The target is cytochrome c-555 from Prosthecochloris aestuarii.

Target sequence: AVTKADVEQYDLANGKTVYDANCASCHAAGIMGAPKTGTARKWNSRLPQGLATMIEKSVAGYEGEYRGSKTFMPAKGGNPDLTDKQVGDAVAYMVNEVL

Starting minibinder sequence: SREERRKELIKEQAKDAVDYYEKEIKETKDPSLKREFEIQLDFFKKYGKELSPEVVIDYLKKLDKNPKLKGKALEDAKIPLKSILEGLEFIRKQ

Co-folded model of the target and the binder:
């Protein structure tokens, strides 16, 4: 399980900044299968894999499935200029919103 | 129908995106972020209810032609839209 202690190892303020500029276009409303920020039921199935795994998938890009249809999370939210640290902070921010 | 329900979800998501960006525009004090959010808001108001690769491509072309938007500011504004395009093209192939 992911805990508050896990997410607090990241810079959550920086995470929000990165999220607002790069990730919110999909995650704020949950478009194209993106888990909607702040909606626990959209995140609960993903939390068991752990924060490190969610960050790795966000950095590399991820093809998932939802009800038999494939979905796609672009690498680094579509911004190749982001560092792994910036992506990690943003993922931790989003996870923290549902803990 | 399934297609009608999907379109209704998309309309709700477009409204949620508009609400998010309207809130961020009111709250941010960073002018460059505010400009970026205003571009995203404009996009979602115009096209958020019927997203397609074609409308995103057209909007990106309009941004390229906007004389008030250049350099890093233009690139930054395009990044979230390019991410949406990538996702839409993936879904279309399915």
């Amino acid at each position: 399980a992911v805990t508050k202690a896990d997410v607090e190892q990241y810079d959550l303020a920086n995470g929000k900044t990165v999220y607002d500029a790069n990730c919110a276009s999909c995650h704020a409303a949950g478009i194209m299968g993106a888990p909607k920020t702040g909606t626990a039921r959209k995140w609960n199935s993903r939390l068991p894999q752990g924060l490190a795994t969610m960050i790795e998938k966000s950095v590399a890009g991820y093809e998932g499935e939802y009800r038999g249809s494939k979905t796609f999370m672009p690498a680094k939210g579509g911004n190749p200029d982001l560092t792994d640290k910036q992506v990690g902070d943003a993922v931790a921010y989003m996870v923290n919103e549902v803990l | 129908s399934r297609e009608e329900r999907r379109k209704e979800l998309i309309k709700e998501q477009a409204k949620d995106a508009v609400d998010y960006y309207e809130k961020e525009i009111k709250e941010t004090k960073d002018p460059s972020l505010k400009r970026e959010f205003e571009i995203q808001l404009d996009f979602f108001k115009k096209y958020g209810k019927e997203l397609s690769p074609e409308v995103v491509i057209d909007y990106l072309k309009k941004l390229d032609k906007n004389p008030k938007l250049k350099g890093k500011a233009l690139e930054d504004a395009k990044i979230p839209l390019k991410s949406i395009l990538e996702g839409l093209e993936f879904i279309r192939k399915q």

Everything said here about structures and binding comes from computational prediction rather than measurement.

The first round puts valine in place of Pro80 and methionine in place of Ile84, both in the binder's fourth helix. With these mutations, the modelled complex seems far more loosely bound, and the starting design is retained. Originally, Pro80 grazes the target's Ala21 and Ser25, while Ile84 rests against its Ser25, Ile31 and Met32. The variant cannot be placed reliably on the target, so there are no new contacts to interpret, and neither mutation can be blamed separately.

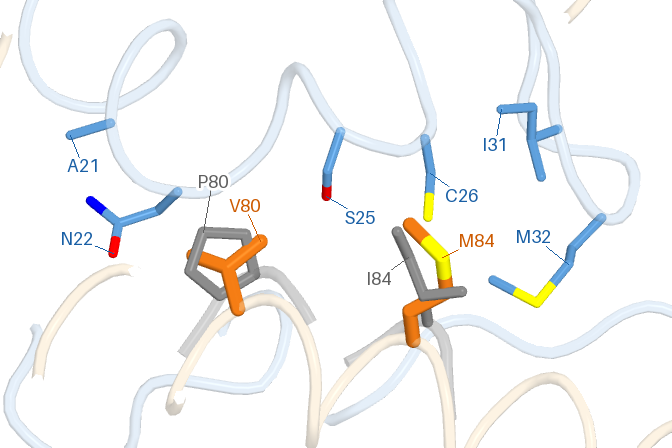
Valine in place of Pro80 and methionine in place of Ile84, with old side chains gray, new ones orange, and target residues, including Ala21, Ser25, Ile31 and Met32, blue. Throughout, dashed lines are the polar contacts of just the one model drawn; only those that persist from model to model count as bonds in the text.

Next come lysine in place of Asp19 in the first helix and isoleucine in place of Glu36 in the second. The double substitution enhances predicted affinity and becomes the best design so far. Position 19 has no stable contact with either side chain, and position 36 only brushes the target's Ala21, but the binder's Leu33 now settles against that alanine. A less polar surface may suit its methyl group, although the two mutations' contributions are not separated.

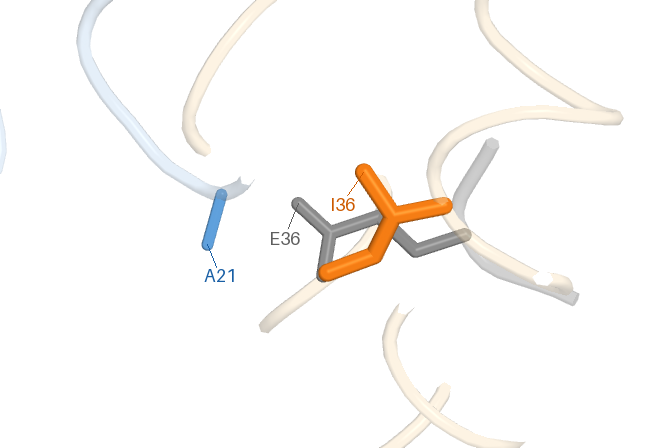
Isoleucine in place of Glu36, shown with the target's Ala21.

Taken alone, arginine in place of Glu24, in the first helix, is predicted to bind less tightly than the best design so far and is dropped. Glu24 forms a salt bridge with the target's Lys16 while lying near its negatively charged Asp20. Arginine reverses this arrangement, pairing with Asp20 and approaching Lys16, and the binder's Tyr20 loses contact with the target's Tyr19. The bridge to Lys16 may be the more valuable pairing.

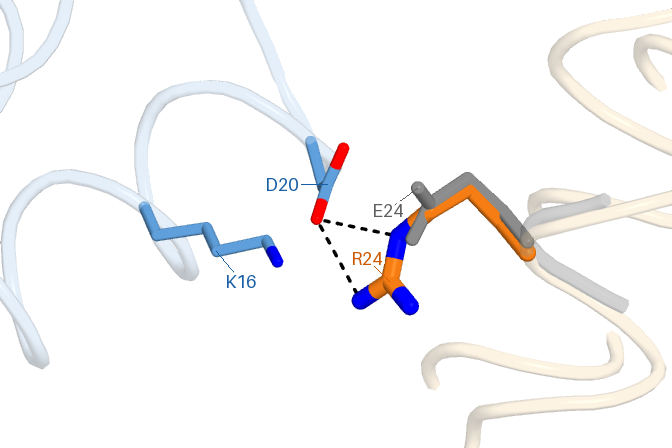
Arginine in place of Glu24, with the target's Lys16 and Asp20.

For arginine in place of Lys7 and glutamate in place of Gln13, both in the first helix, the short prediction is likely worse binding. Neither is kept. Position 7 makes no lasting contact either way. Gln13 hydrogen-bonds to the backbone of the target's Gly30, whereas glutamate lies against the neighbouring Ala29 and Ile31 without that bond. Losing the amide's hydrogen-bond donor is a plausible cause, though it is not tested separately.

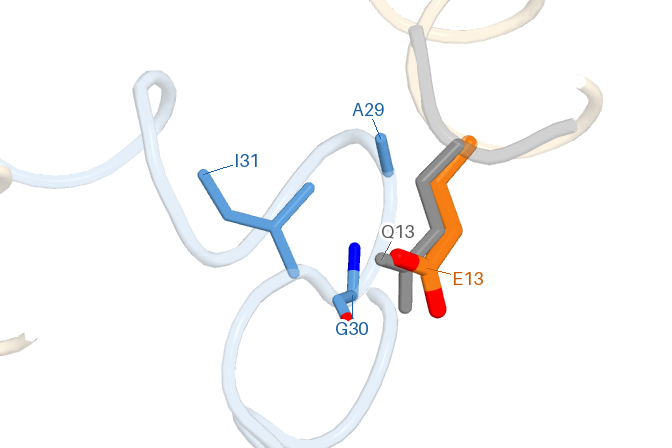
Glutamate in place of Gln13, with the target's Ala29, Gly30 and Ile31.

With serine in place of Ile91, in the fourth helix, predicted binding is essentially unaffected, and isoleucine stays. Ile91 leans on the target's Met32, whereas the small, polar serine finds no steady partner. Nearby binder residues also lose contacts with the target's Lys70 and Thr71. These losses appear to cost little, perhaps because Met32 has other hydrophobic partners on the same helix.

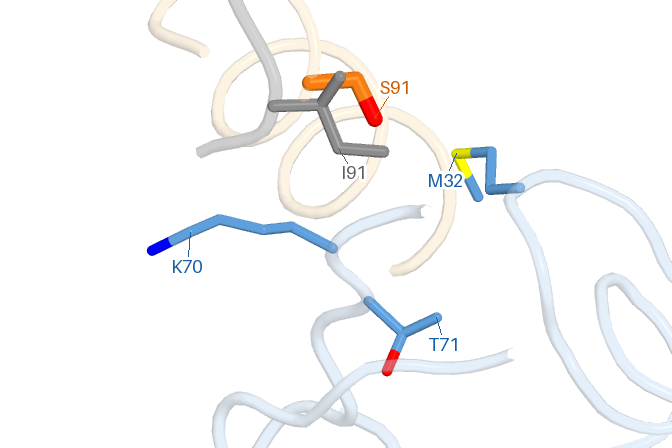
Serine in place of Ile91, with the target's Met32, Lys70 and Thr71.

With leucine in place of Pro80, the modelled complex seems much more loosely bound, and proline is retained. Where proline makes only glancing contact, leucine presses against the target's Ala21 and Asn22. Meanwhile the binder's Ile79, Ile84 and Glu86 lose their respective contacts with the target's Asn79, Ser25 and Pro74. This suggests that the larger side chain, or the loss of proline's backbone constraint, unseats the fourth helix.

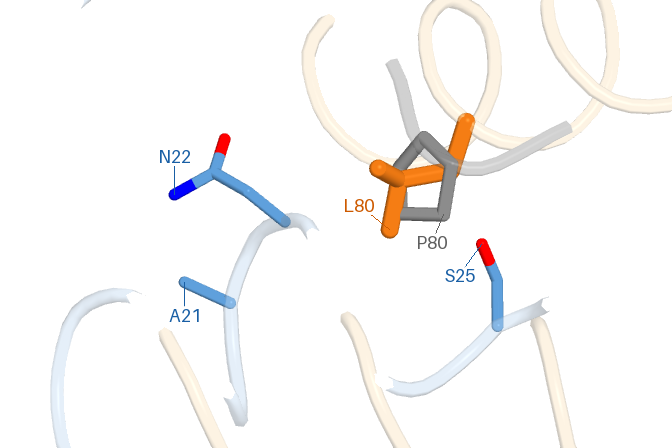
Leucine in place of Pro80, with the target's Ala21, Asn22 and Ser25.

Substituting tyrosine in place of Phe90, late in the fourth helix, reduces predicted affinity and is not adopted. Phenylalanine lies across Glu63, Lys70, Thr71 and Phe72 on the target's strands. Tyrosine adds a hydrogen bond to Glu63 but gives up Lys70 and Thr71, and the binder's Ile84 parts from the target's Met32. Satisfying the new hydroxyl may draw the ring out of a better packing position.

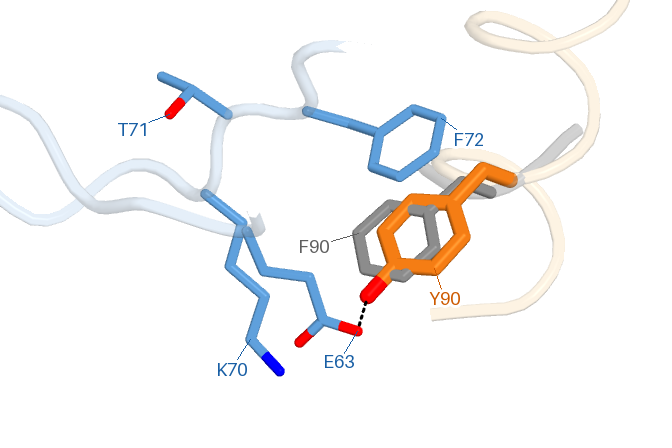
Tyrosine in place of Phe90, with the target's Glu63, Lys70, Thr71 and Phe72.

A variant with arginine in place of Ile36 and leucine in place of Pro80 is expected to bind far less tightly than the best design so far, and is discarded. Arginine hydrogen-bonds to the backbone of the target's Ala21, which isoleucine only brushes. Leucine merely skims the target, and the binder's Ile79, Ser83 and Ile84 lose their respective contacts with the target's Asn79, Gly77 and Ser25. Leucine's effect on its own could account for this result, leaving arginine's value unknown.

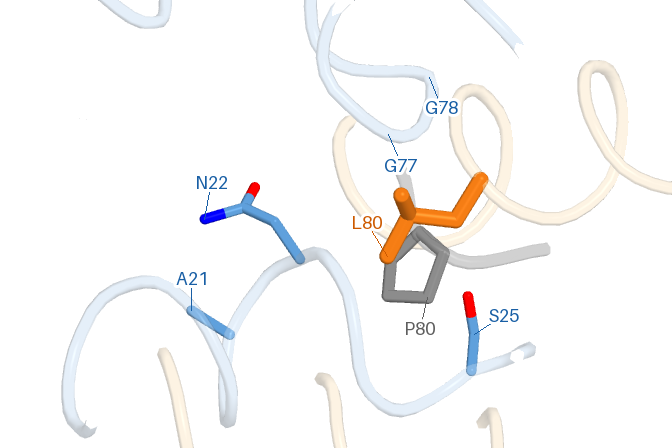
Leucine in place of Pro80, with the target's Ala21, Asn22, Ser25, Gly77 and Gly78.

When the first helix carries tryptophan in place of Tyr20, computed binding is about the same, so tyrosine remains. Both rings cover the target's Tyr19, Ala24 and Ala28, but only tyrosine hydrogen-bonds to its Asp20. Aromatic coverage of this helical patch therefore seems more important than the hydrogen bond, and the larger ring brings no evident benefit.

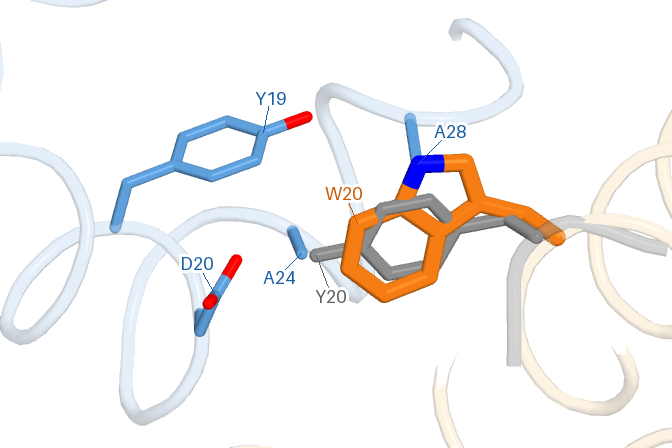
Tryptophan in place of Tyr20, with the target's Tyr19, Asp20, Ala24 and Ala28.

In brief, the prediction for glutamate in place of Gln94, at the binder's C-terminus, is likely worse binding, and glutamine is kept. Gln94 lies against the target's Lys70. An acid might seem a natural partner for that lysine, yet glutamate makes no persistent contact. Lys70 instead hydrogen-bonds to the backbone of the binder's Phe90 and Lys93, while contacts with the target's Thr71 and Pro74 are lost. Complementary charges evidently need not pair at a potentially mobile chain end.

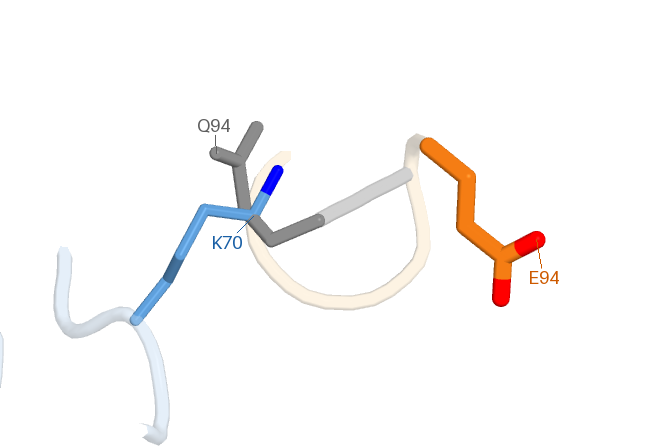
Glutamate in place of Gln94, shown with the target's Lys70.

With lysine in place of Phe37, in the second helix, the modelled complex seems about as tightly bound, and the mutation is not carried forward. Lysine preserves phenylalanine's contact with the target's Asp20 and adds a salt bridge to it, but also comes near the target's Lys16. Attraction and repulsion may roughly cancel, as can happen where opposite charges sit side by side on a target.

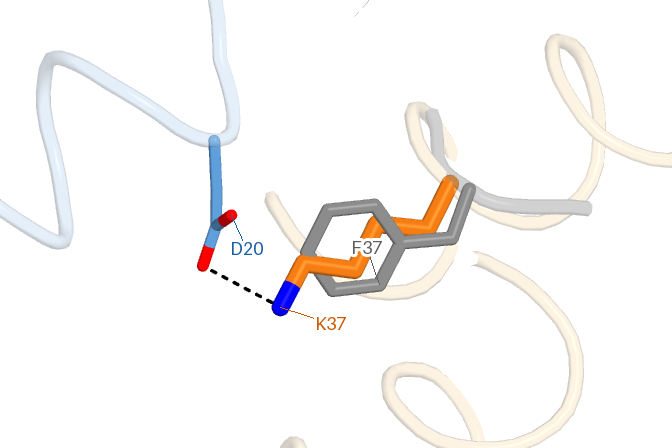
Lysine in place of Phe37, shown with the target's Asp20.

Substituting serine in place of Ala17, in the first helix, slightly enhances predicted affinity, making this the best design so far. Alanine grazes the target's Ala29, and serine grazes both Ala29 and Ile31, while the binder's Ile84 loses its contact with Ile31. No new hydrogen bond to the target appears, and the contacts do not explain the small gain.

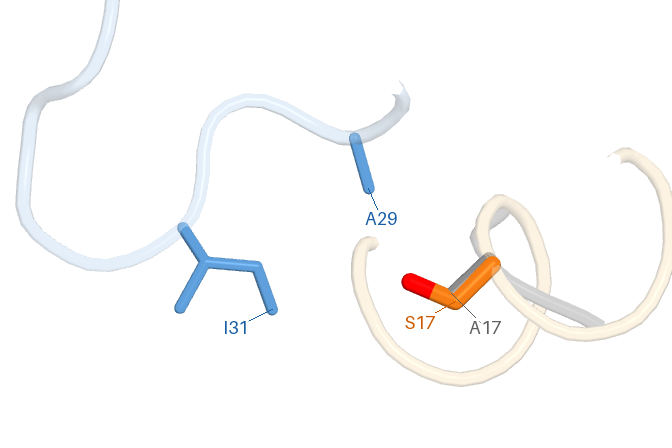
Serine in place of Ala17, with the target's Ala29 and Ile31.

Taken alone, isoleucine in place of Phe90 is predicted to bind less tightly than the best design so far, and is set aside. Isoleucine still meets the target's Phe72 but no longer reaches its Glu63, Lys70 or Thr71, and contacts with its Ser25, Ile31 and Pro74 lapse elsewhere. Hydrophobicity alone appears insufficient. Together with the tyrosine result, this suggests a preference for a broad, flat ring without a polar tip.

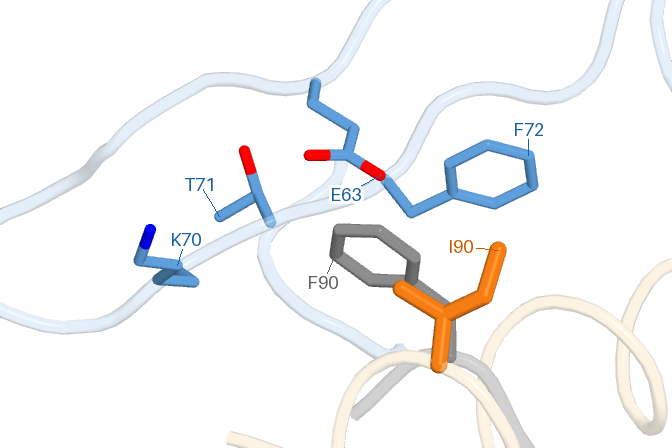
Isoleucine in place of Phe90, with the target's Glu63, Lys70, Thr71 and Phe72.

The short prediction for alanine in place of Glu86, in the fourth helix, is likely no change, and glutamate stays. Glu86 extends over the target's Phe72 and Pro74, whereas alanine scarcely reaches Phe72. Since most of the side chain can go without evident cost, its contacts probably contribute little.

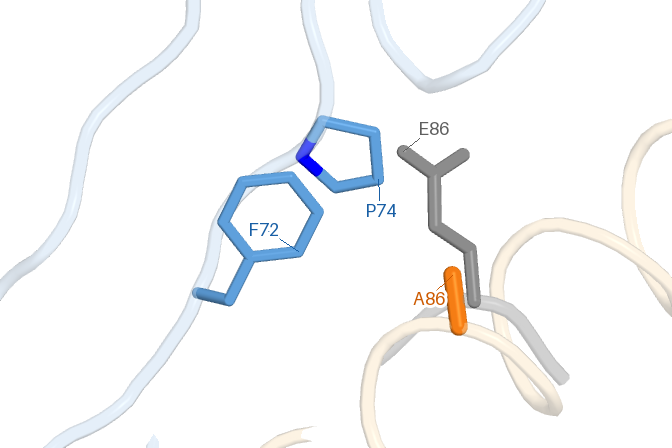
Alanine in place of Glu86, with the target's Phe72 and Pro74.

Under the combination of tyrosine in place of Phe37 and threonine in place of Ile84, predicted binding is far worse, and both are rejected. Tyrosine stays against the target's Asp20 and adds a hydrogen bond to it. Threonine only skims the target's Ser25, Cys26 and Met32, where isoleucine sits against Ser25 and Met32. Weaker nonpolar packing at position 84 is the more obvious explanation, but the paired mutations leave it unproven.

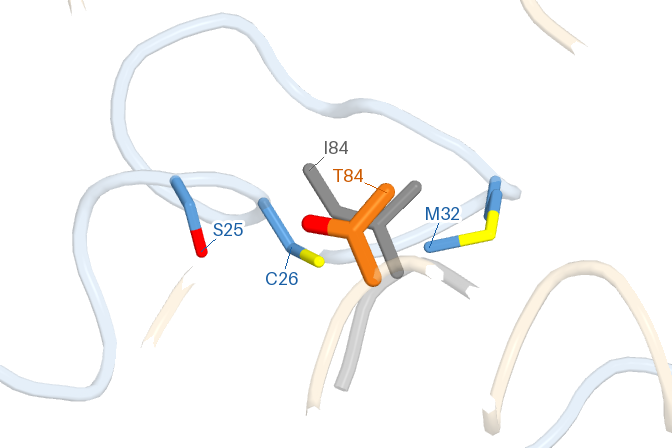
Threonine in place of Ile84, with the target's Ser25, Cys26 and Met32.

With phenylalanine in place of Tyr20 and leucine in place of Phe37, the modelled complex seems more tightly bound, and both enter the best design so far. Phe20 keeps the ring's contacts with the target's Tyr19, Ala24 and Ala28 while giving up the hydrogen bond to its Asp20. Leu37 still touches Asp20, and the binder's Glu24 and Leu33 now join it there. Smaller side chains may let these helices fit the target more closely, though the credit belongs to the pair.

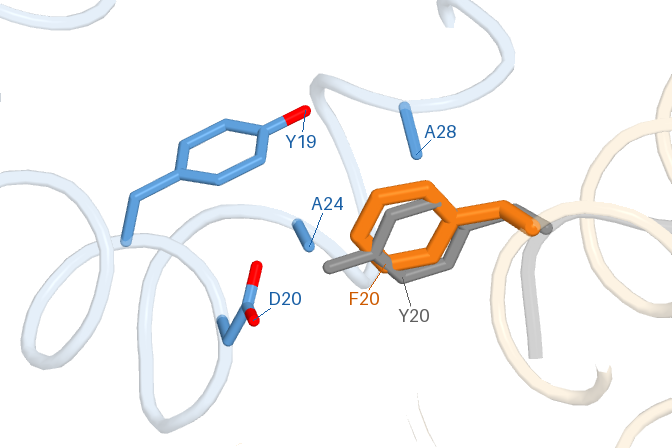
Phenylalanine in place of Tyr20, with the target's Tyr19, Asp20, Ala24 and Ala28.

Another round puts valine in place of Ile39 in the second helix and lysine in place of Glu75 in the fourth. This variant is expected to bind far less tightly than the best design so far, and is dropped. Neither original residue has a steady target contact, nor does valine, but lysine forms a salt bridge with the target's Asp81. Although some contacts appear elsewhere, the binder's Gln13, Asp16 and Ile84 lose the target's Ile31, Ala29 and Met32, respectively. The bridge may pull the binder out of position, or valine may alter its internal packing.

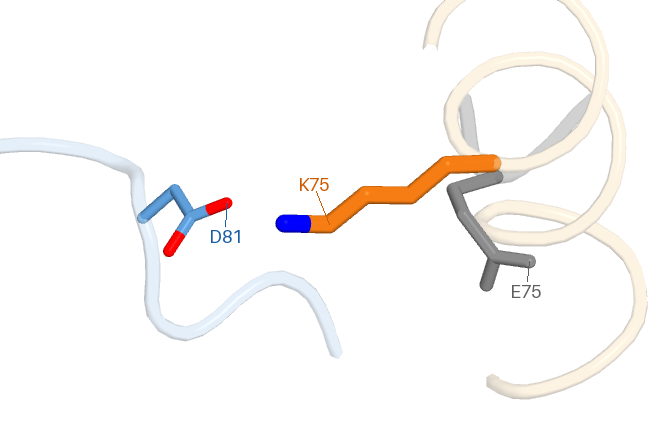
Lysine in place of Glu75, shown with the target's Asp81.

For aspartate in place of Ile79 and phenylalanine in place of Glu86, both in the fourth helix, the prediction in brief is likely worse binding. Neither is kept. Ile79 rests on the target's Asn79, which aspartate hardly reaches, while position 86 meets the target's Phe72 before and after. The binder's Phe90 also loses the target's Glu63. A short, charged side chain may be a poor substitute for isoleucine's packing surface, although phenylalanine could share responsibility.

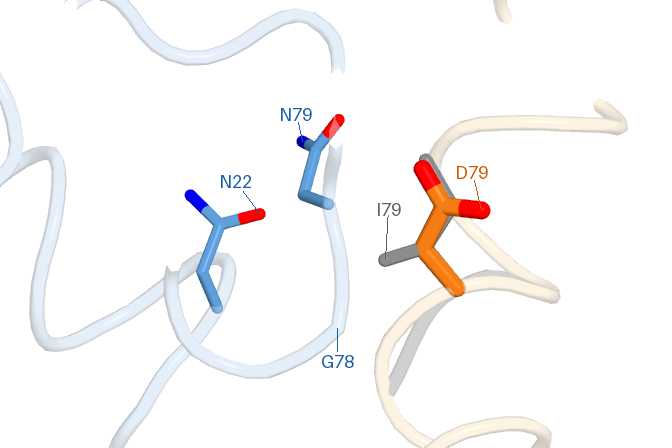
Aspartate in place of Ile79, with the target's Asn22, Gly78 and Asn79.

The best design overall carries serine in place of Ala17, lysine in place of Asp19, phenylalanine in place of Tyr20, isoleucine in place of Glu36 and leucine in place of Phe37. It is predicted to bind far better than the starting design, and its interface is modelled with confidence.

Final sequence: SREERRKELIKEQAKDSVKFYEKEIKETKDPSLKRILEIQLDFFKKYGKELSPEVVIDYLKKLDKNPKLKGKALEDAKIPLKSILEGLEFIRKQ

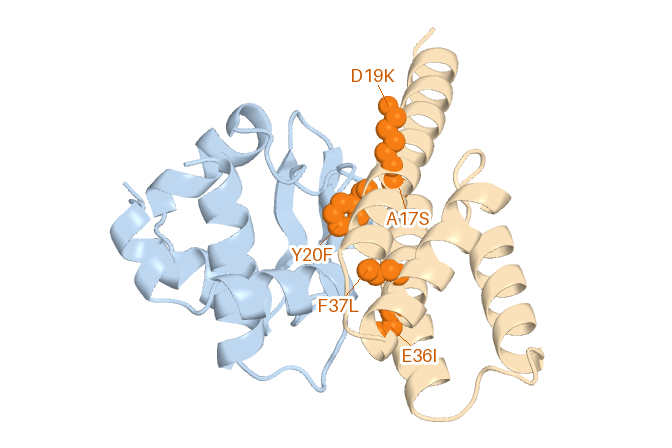
The whole final complex, with the target pale blue, the binder pale orange, and side chains that differ from the start as orange spheres.

On the binder's first helix, the predictions favor an aromatic ring at position 20 over the target's Tyr19, Ala24 and Ala28, with no need for a hydroxyl. They favor glutamate at 24, paired with the target's Lys16, and probably glutamine at 13, bonded to the backbone of its Gly30. The binder's Asp16 and Tyr21 also make polar contacts, but their importance is untested. On the second helix, aliphatic side chains at 33, 36 and 37 appear to suit the target's Asp20 and Ala21, although that evidence comes from paired mutations.

On the fourth helix, the predictions favor proline at 80 and phenylalanine at 90, the latter spread across the target's strands. Less directly, they support isoleucine at 79 against the target's Asn79 and at 84 against its Ser25 and Met32, while binder positions 86 and 91 tolerate small residues. They argue against added bulk at 80, a hydroxyl or the loss of the ring at 90, and an acid at 94. More generally, they disfavor a new hydrogen bond or salt bridge that comes at the expense of existing packing.